# Designing a minibinder against a DUF3168 domain-containing protein

An exposed β-strand poses two chemical problems for a binder. Its backbone needs hydrogen-bond partners in the right register, while its side chains need neighbors of suitable shape and polarity. On this target, a DUF3168 domain-containing protein, aromatic and aliphatic groups lie among charged ones, so covering the greasy surface risks taking water away from a charge.

Target sequence: MNDAVKEYIRKVKRLIVEGLETNFPTLLLYEDEVPQEETTAYDNGAPYFLMVLKMGAINKQDDVKFLSQDFTIDFYCENRDDVDEIALDLISILKVIPSVTYSSSQKFRARHSDTNRFVDIVTLQFKRGMKLEC

Starting minibinder sequence: SNNNSPENARTIAIIRETAAEYGLEVVSIDIDDETEEVTVRLAGGIEIEFPKEDVPGLHDVLEFVKRFFQ

In silico complex, binder last:
């Protein structure tokens, strides 16, 4: 049941992952969450550059034949001044994938007063469309 | 900052409740009504800055901050 849509879902996710890894060759890419041990392994003074891909809920669109799925890319950068450029590149990389649209972003900055470390945490919100077989 | 407005008081309460969920002690919360920028200062010298409208994303940020700045 729904074999064509299931294959399409897998294809779009593969394109998202390939787009990210090809364009960010030092990327640490995680799905859903960063494992506890990974954070510990990278707390050796090196700047973080990592992304978390979270596939979200499937929603109805106005046309009953079409569904949308929310997904987010969270990225984390330590001590960088090009965060907005990275975000624009991400949007451009993903928007070439059919049915993927950018919705919005959220941006947080955290700093530690004693160490001059700051981390930018950016969540980019996207949607992808799919059509049920009928 | 204007922490006395009903909207800002609600925002501050949400931030305090969210930080308490992660066991993080809030030292101060400032909301700049002109820029709508929120600054949350936590014990241990941690400061988080974000637009007021982005409070819903704070859960994941506090979880990360707790892990990253230990």
């Amino acid at each position: 049941m729904n074999d064509a849509v299931k294959e399409y879902i897998r294809k779009v996710k593969r394109l998202i992952v390939e787009g990210l890894e090809t364009n960010f060759p030092t990327l640490l890419l995680y799905e859903d969450e960063v494992p506890q041990e990974e954070t510990t392994a990278y707390d050796n003074g090196a700047p973080y550059f990592l992304m978390v891909l979270k596939m979200g809920a499937i929603n109805k669109q106005d046309d009953v034949k079409f569904l949308s799925q929310d997904f987010t890319i969270d990225f984390y950068c330590e001590n960088r001044d090009d965060v907005d450029e990275i975000a624009l590149d991400l949007i451009s990389i993903l928007k070439v994938i059919p049915s993927v649209t950018y919705s919005s972003s959220q941006k947080f900055r955290a700093r530690h007063s004693d160490t001059n470390r700051f981390v930018d945490i950016v969540t980019l919100q996207f949607k992808r469309g799919m059509k049920l077989e009928c | 900052s204007n922490n006395n407005s009903p909207e800002n008081a609600r925002t501050i309460a949400i931030i305090r409740e969210t930080a308490a969920e992660y066991g993080l002690e809030v030292v101060s919360i400032d909301i700049d009504d002109e820029t709508e920028e929120v600054t949350v200062r936590l014990a241990g010298g941690i400061e988080i800055e974000f637009p007021k409208e982005d409070v819903p994303g704070l859960h994941d940020v506090l979880e990360f901050v707790k892990r990253f700045f230990q």

Every structure and binding outcome described here was computed, not measured.

In the starting model, the binder's third strand paired with the target backbone at R109, R111 and S113. Its second helix lay across the target's sheet, touching F108, Y76, V119 and I121. Each variant was built on the best design up to that point, called the current lead.

## 1. V61A

The V61A variant was predicted to associate with the target more readily than the starting design. Alanine, in the second helix, still reached target F108 and I121, while binder I48 gained contact with F108 and binder D54 hydrogen-bonded to the target's K107 backbone. A smaller, helix-friendly residue may have let the binder settle better against the sheet. This became the current lead.

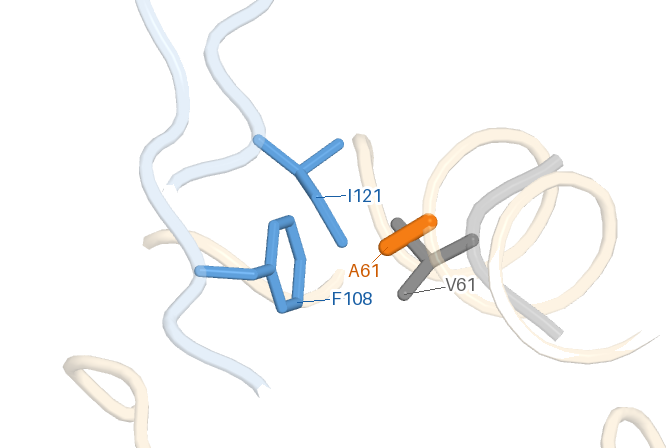
V61A beside target F108 and I121, with the old side chain in gray, the new one in orange and target residues in blue. These views use one predicted model apiece and draw its polar contacts as dashes; a bond that most other predictions lack is treated as absent in the text.

## 2. I48V and F50H

All told, the variant with I48V and F50H bound more weakly in the prediction. Both third-strand positions still touched target F108, but valine no longer reached target A110. Shortening one side chain and making the other polar probably weakened the hydrophobic cover over F108, though their effects could not be separated. Neither was kept.

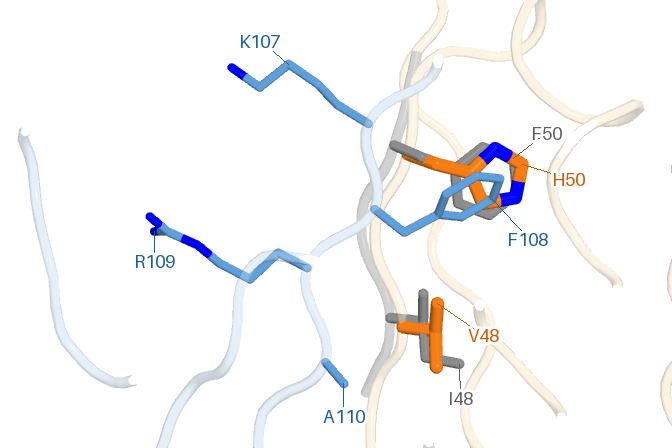
I48V and F50H with target K107, F108, R109 and A110.

## 3. I46V

With the current lead as the baseline, I46V left predicted affinity about level. Isoleucine on the third strand had rested against target H112, whereas valine only grazed H112 and R111. That packing apparently contributed little, and valine retained the β-branching that suits a strand. The lead kept I46.

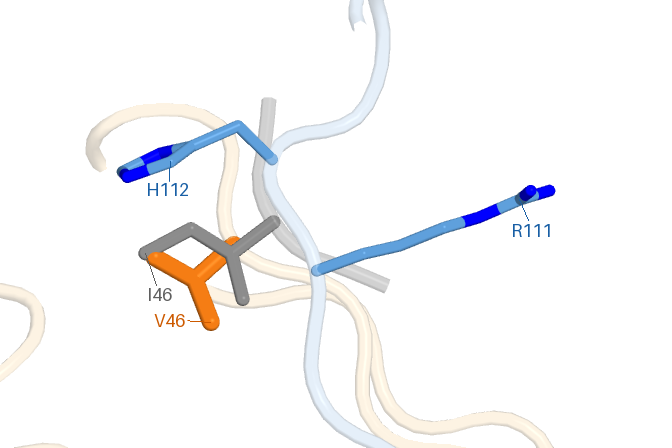
I46V near target R111 and H112.

## 4. G45N and F68H

Together, G45N and F68H brought a gain in predicted complex formation. On the third strand, asparagine preserved the backbone pairing with target S113 and added a hydrogen bond to target D114. In the second helix, histidine gave up phenylalanine's contacts with target V34 and T39 but stayed against target Y48, now hydrogen-bonding through its side chain. Binder R67 also gained a salt bridge to target E33.

Polar side chains plausibly suited these polar surroundings, although neither edit could be credited alone. Both entered the current lead.

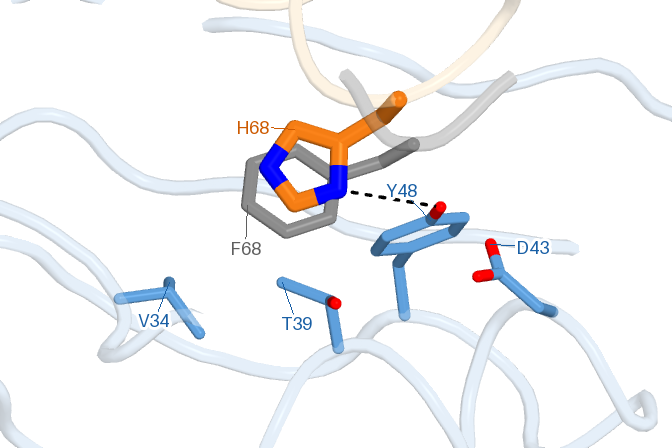
F68H among target V34, T39, D43 and Y48.

## 5. A61K and R67T

The edits A61K and R67T compromised predicted affinity. Both lay in the second helix. Lysine touched target F108 and I121, bringing a charge toward hydrophobic surface. Threonine lost arginine's salt bridge to target E33 and its hydrogen bond to the target's V34 backbone, with no lasting replacement. Either edit could explain the loss, and both were dropped.

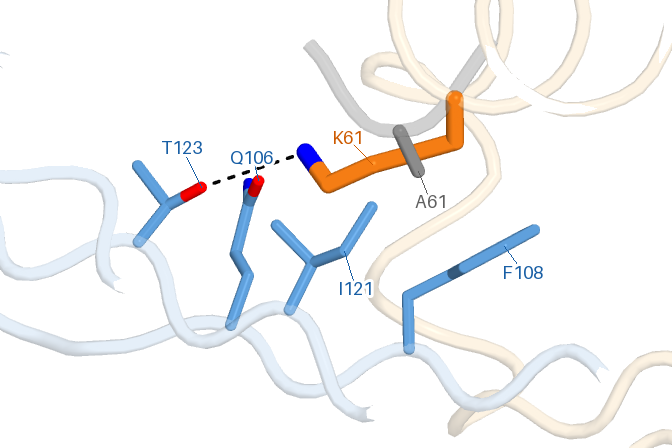
A61K with target Q106, F108, I121 and T123.

## 6. I46Y

After I46Y, the binder showed a loss in computed affinity relative to the current lead. Tyrosine lay against target H112, just as isoleucine had, so the contacts offered no clear explanation. Since valine had been tolerated, this strand position may prefer a compact, β-branched residue to a bulky ring. I46 stayed.

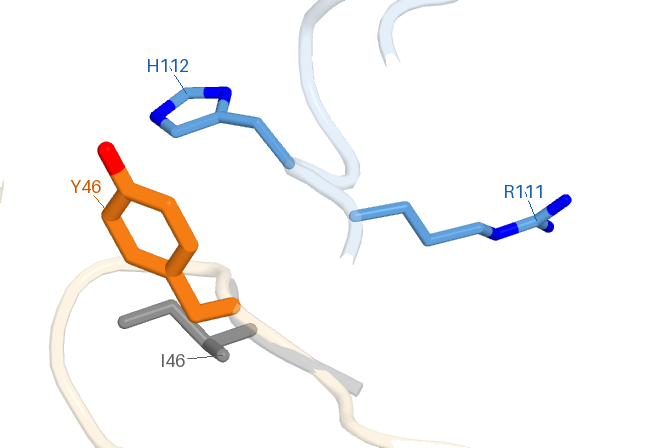
I46Y beside target R111 and H112.

## 7. D54R and F69L

The variant carrying D54R and F69L was predicted to associate far less readily than the current lead. In the second helix, arginine exchanged aspartate's hydrogen bond to the target's K107 backbone for one to the S105 backbone, and traded packing on Q106 for F108. Near the binder's C-terminus, phenylalanine had spanned target A110, R111, H112 and V119, but leucine reached only H112.

Lost coverage may have mattered, as may the added positive charge near a strand rich in basic residues. Neither edit was retained.

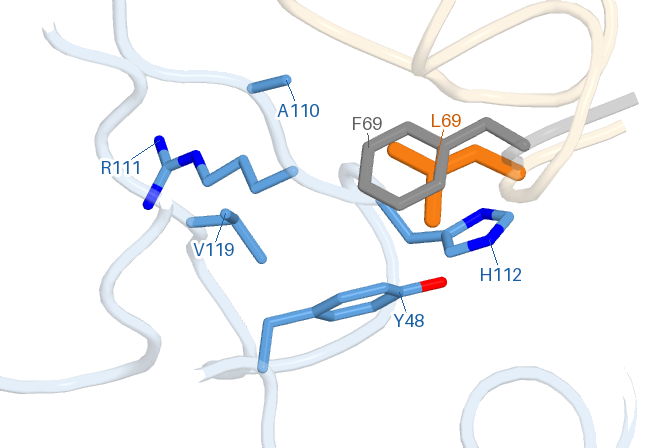
F69L with target Y48, A110, R111, H112 and V119.

## 8. F50Y

Overall, the F50Y variant bound more weakly in the model. Phenylalanine had packed against target F108, but tyrosine scarcely reached it. Binder I48 also lost F108, and binder D54 lost its hold on target Q106 and K107. The added hydroxyl, which needs room and a polar partner, may have unsettled this cluster. The lead was unchanged.

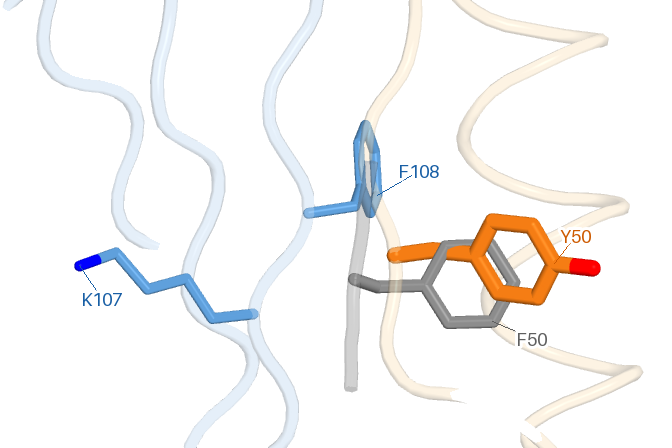
F50Y near target K107 and F108.

## 9. G57S and H68L

Against the current lead, G57S with H68L lowered predicted affinity sharply. Serine pressed against target Q106 and F108, which glycine had only brushed. Farther along the second helix, leucine packed against target Y48 and V119 but could not reproduce histidine's hydrogen bond to Y48. Crowding at 57, the missing bond at 68, or both could have been responsible. The pair was discarded.

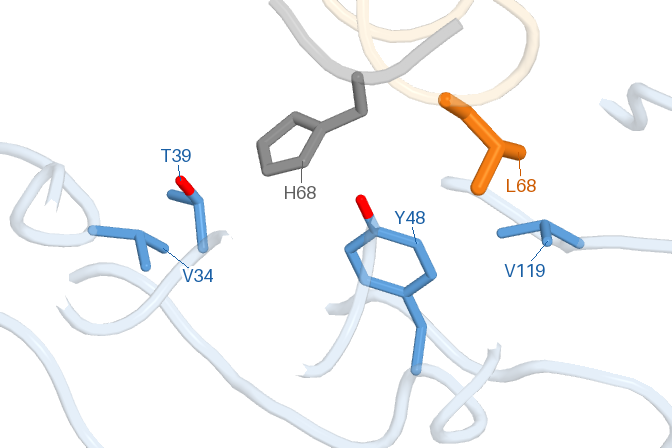
H68L among target V34, T39, Y48 and V119.

## 10. F50Y and F64Y

Combining F50Y and F64Y caused a large loss in predicted complex formation. Binder Y50 touched target F108 this time, but binder I48 and L58 no longer did. In the second helix, Y64 kept contact with target Y48, Y76 and V119 and hydrogen-bonded to target E78, while losing I121.

F50Y alone had cost less, suggesting that F64Y added to the damage despite its new hydrogen bond. Both phenylalanines stayed.

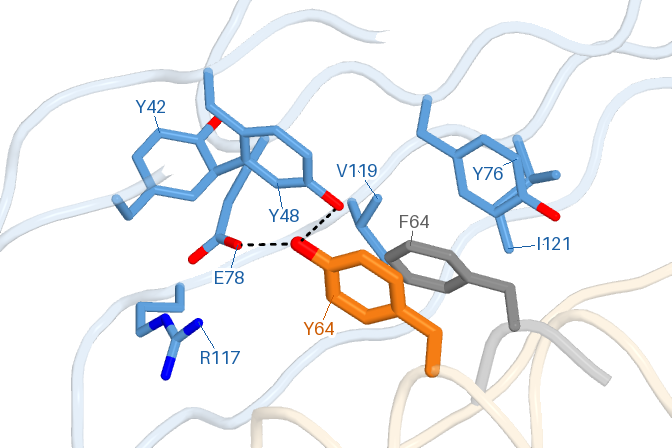
F64Y with target Y42, Y48, Y76, E78, R117, V119 and I121.

## 11. A61P

The A61P edit severely compromised computed affinity. Proline touched target F108 as alanine had, but binder D60 and E63 lost their salt bridges to target K54. Proline lacks the backbone NH needed for helical hydrogen bonding, so it probably distorted the second helix and displaced its neighbors. Alanine remained.

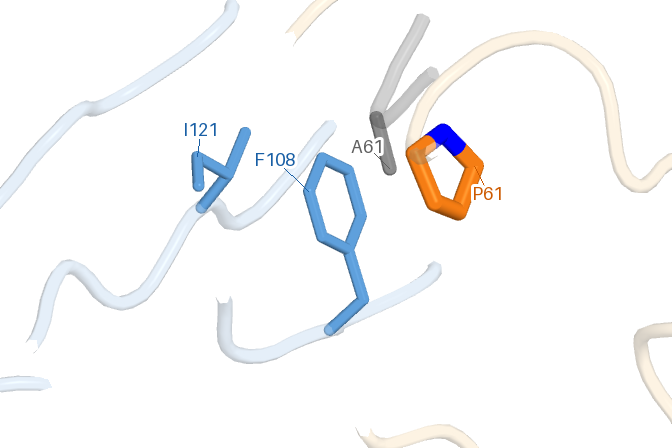
A61P beside target F108 and I121.

## 12. T11V and D60V

After T11V and D60V, the binder showed a gain in predicted affinity over the current lead. Position 11, in the first helix, made no persistent target contact with either side chain. In the second helix, D60 had formed a salt bridge with target K54 but also sat close to the negatively charged target D74. Valine gave up the bridge, removed that repulsion and packed against target D74 and T123.

This trade seemed the likelier source of the gain, although an indirect effect of T11V remained possible. Both edits were carried forward.

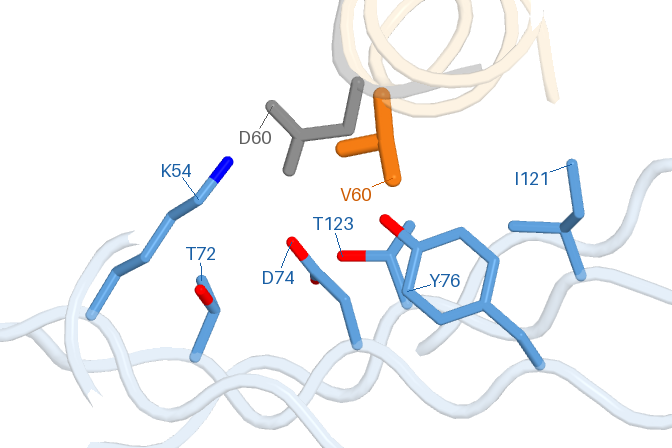
D60V with target K54, T72, D74, Y76, I121 and T123.

## 13. G44Y and V60Y

The variant with G44Y and V60Y was expected to associate less readily than the current lead. Tyrosine at loop position 44 hardly touched target H112, much like the glycine it replaced. Tyrosine at 60 kept target T123 but exchanged D74 for T72. The ring may have been too bulky there, or the loop may have needed glycine's flexibility. Neither edit was adopted.

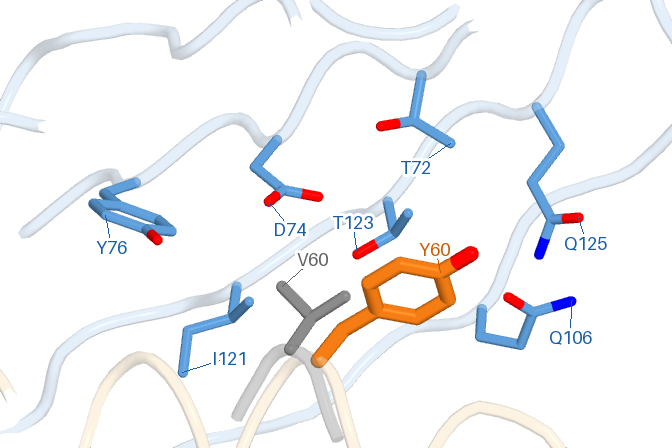
V60Y with target T72, D74, Y76, Q106, I121, T123 and Q125.

## 14. E47A and E63D

On balance, the variant with E47A and E63D was predicted to bind about as well as the current lead. Alanine preserved the third strand's backbone pairing with target R111, and binder E49 gained a salt bridge to that arginine. In the second helix, the shorter aspartate lost glutamate's bridge to target K54. That bridge was either dispensable or compensated for. The lead stood.

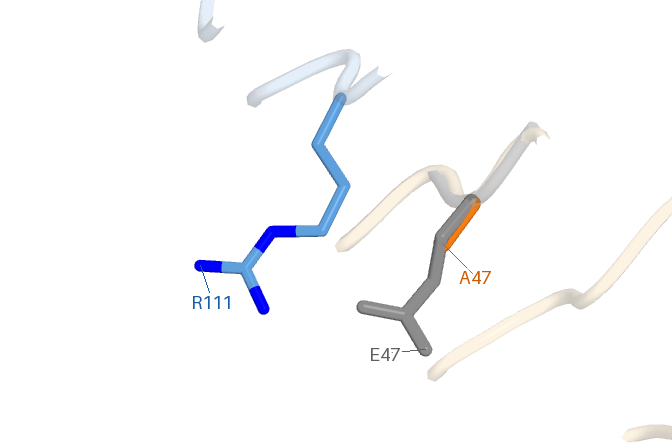
E47A beside target R111.

## 15. E47Q

Relative to the current lead, E47Q held computed affinity near baseline. Glutamine kept the backbone pairing with target R111 and added packing and a side-chain hydrogen bond, to no evident benefit. Taken with the alanine variant, this suggested that position 47 contributed mainly through its backbone. Glutamate was retained.

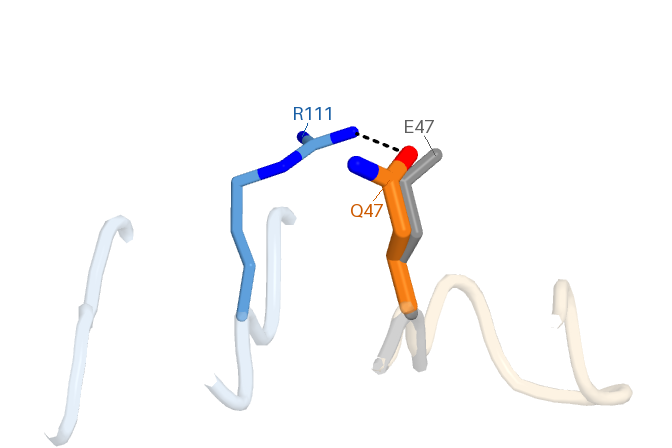
E47Q beside target R111.

## 16. E63I and F64N

For E63I with F64N, the predicted consequence was a large loss in complex formation. Isoleucine could not form the salt bridge to target K54. Asparagine still touched target Y76 and I121 but no longer reached target Y48 or V119. Because losing the bridge had been tolerated earlier, the small polar residue on a hydrophobic patch was the likelier, though unproven, cause. Both edits were dropped.

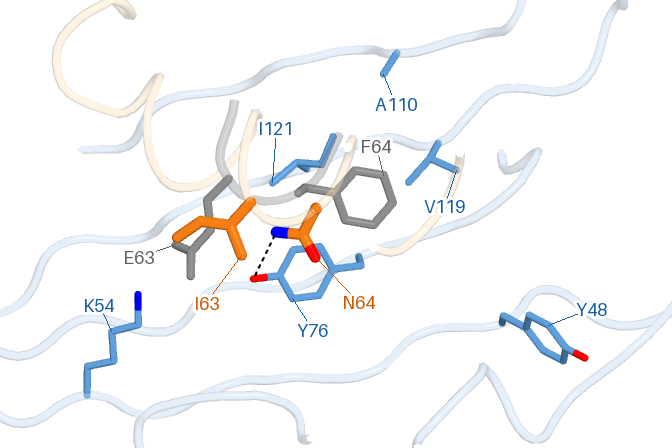
F64N and E63I with target Y48, K54, Y76, A110, V119 and I121.

## 17. L58M and F64M

The edits L58M and F64M reduced predicted affinity. Both methionines kept their predecessors' partners: target F108 for position 58, and target Y48, Y76, V119 and I121 for position 64. Contacts alone therefore did not explain the loss. Flexible methionine may pay more to become ordered and fit less snugly than leucine or a flat ring. The lead was unchanged.

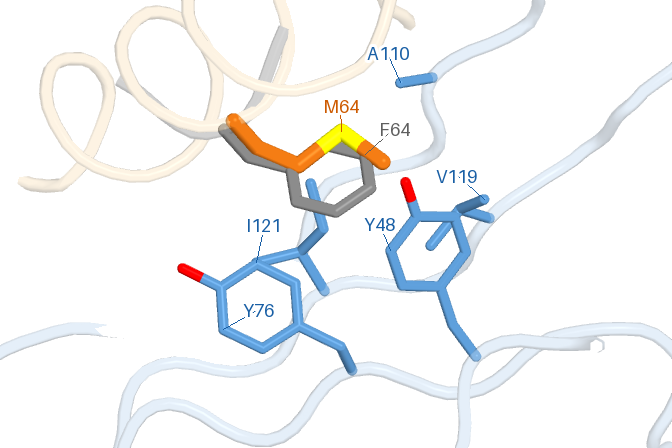
F64M with target Y48, Y76, A110, V119 and I121.

## What the target wants from a binder

The best design was variant 12, carrying T11V, G45N, D60V, A61 in place of valine, and F68H. It was predicted to bind far better than the starting design, with a confidently modelled interface.

Final sequence: SNNNSPENARVIAIIRETAAEYGLEVVSIDIDDETEEVTVRLAGNIEIEFPKEDVPGLHVALEFVKRHFQ

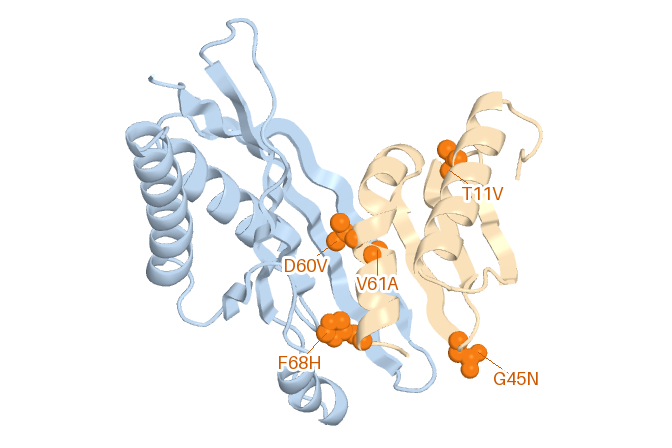
The final complex, with the target in pale blue, the binder in pale orange and side chains that differ from the start as orange spheres.

The predictions favored a binder strand whose positions 45, 47 and 49 paired with the backbone of target S113, R111 and R109, with latitude in the side chain at 47. Around target F108, they favored hydrophobic I48, F50 and L58, with a small alanine at 61. Binder F64 covered target Y48, Y76, V119 and I121, while binder F69 covered target A110 through H112. Every variant replacing either ring fared worse, although each carried another edit.

On similarly paired evidence, the models preferred a compact, uncharged residue at 60 beside target D74, and hydrogen-bonding N45 and H68 facing target D114 and Y48. Binder D54 and R67 supplied further polar links, to the target's K107 backbone and E33 respectively.

The predictions argued against proline at 61, tyrosine at 46, polar groups at 50 and probably 64, and perhaps a negative charge next to target D74. An added hydrogen bond did not reliably help, particularly when it came at the expense of hydrophobic packing.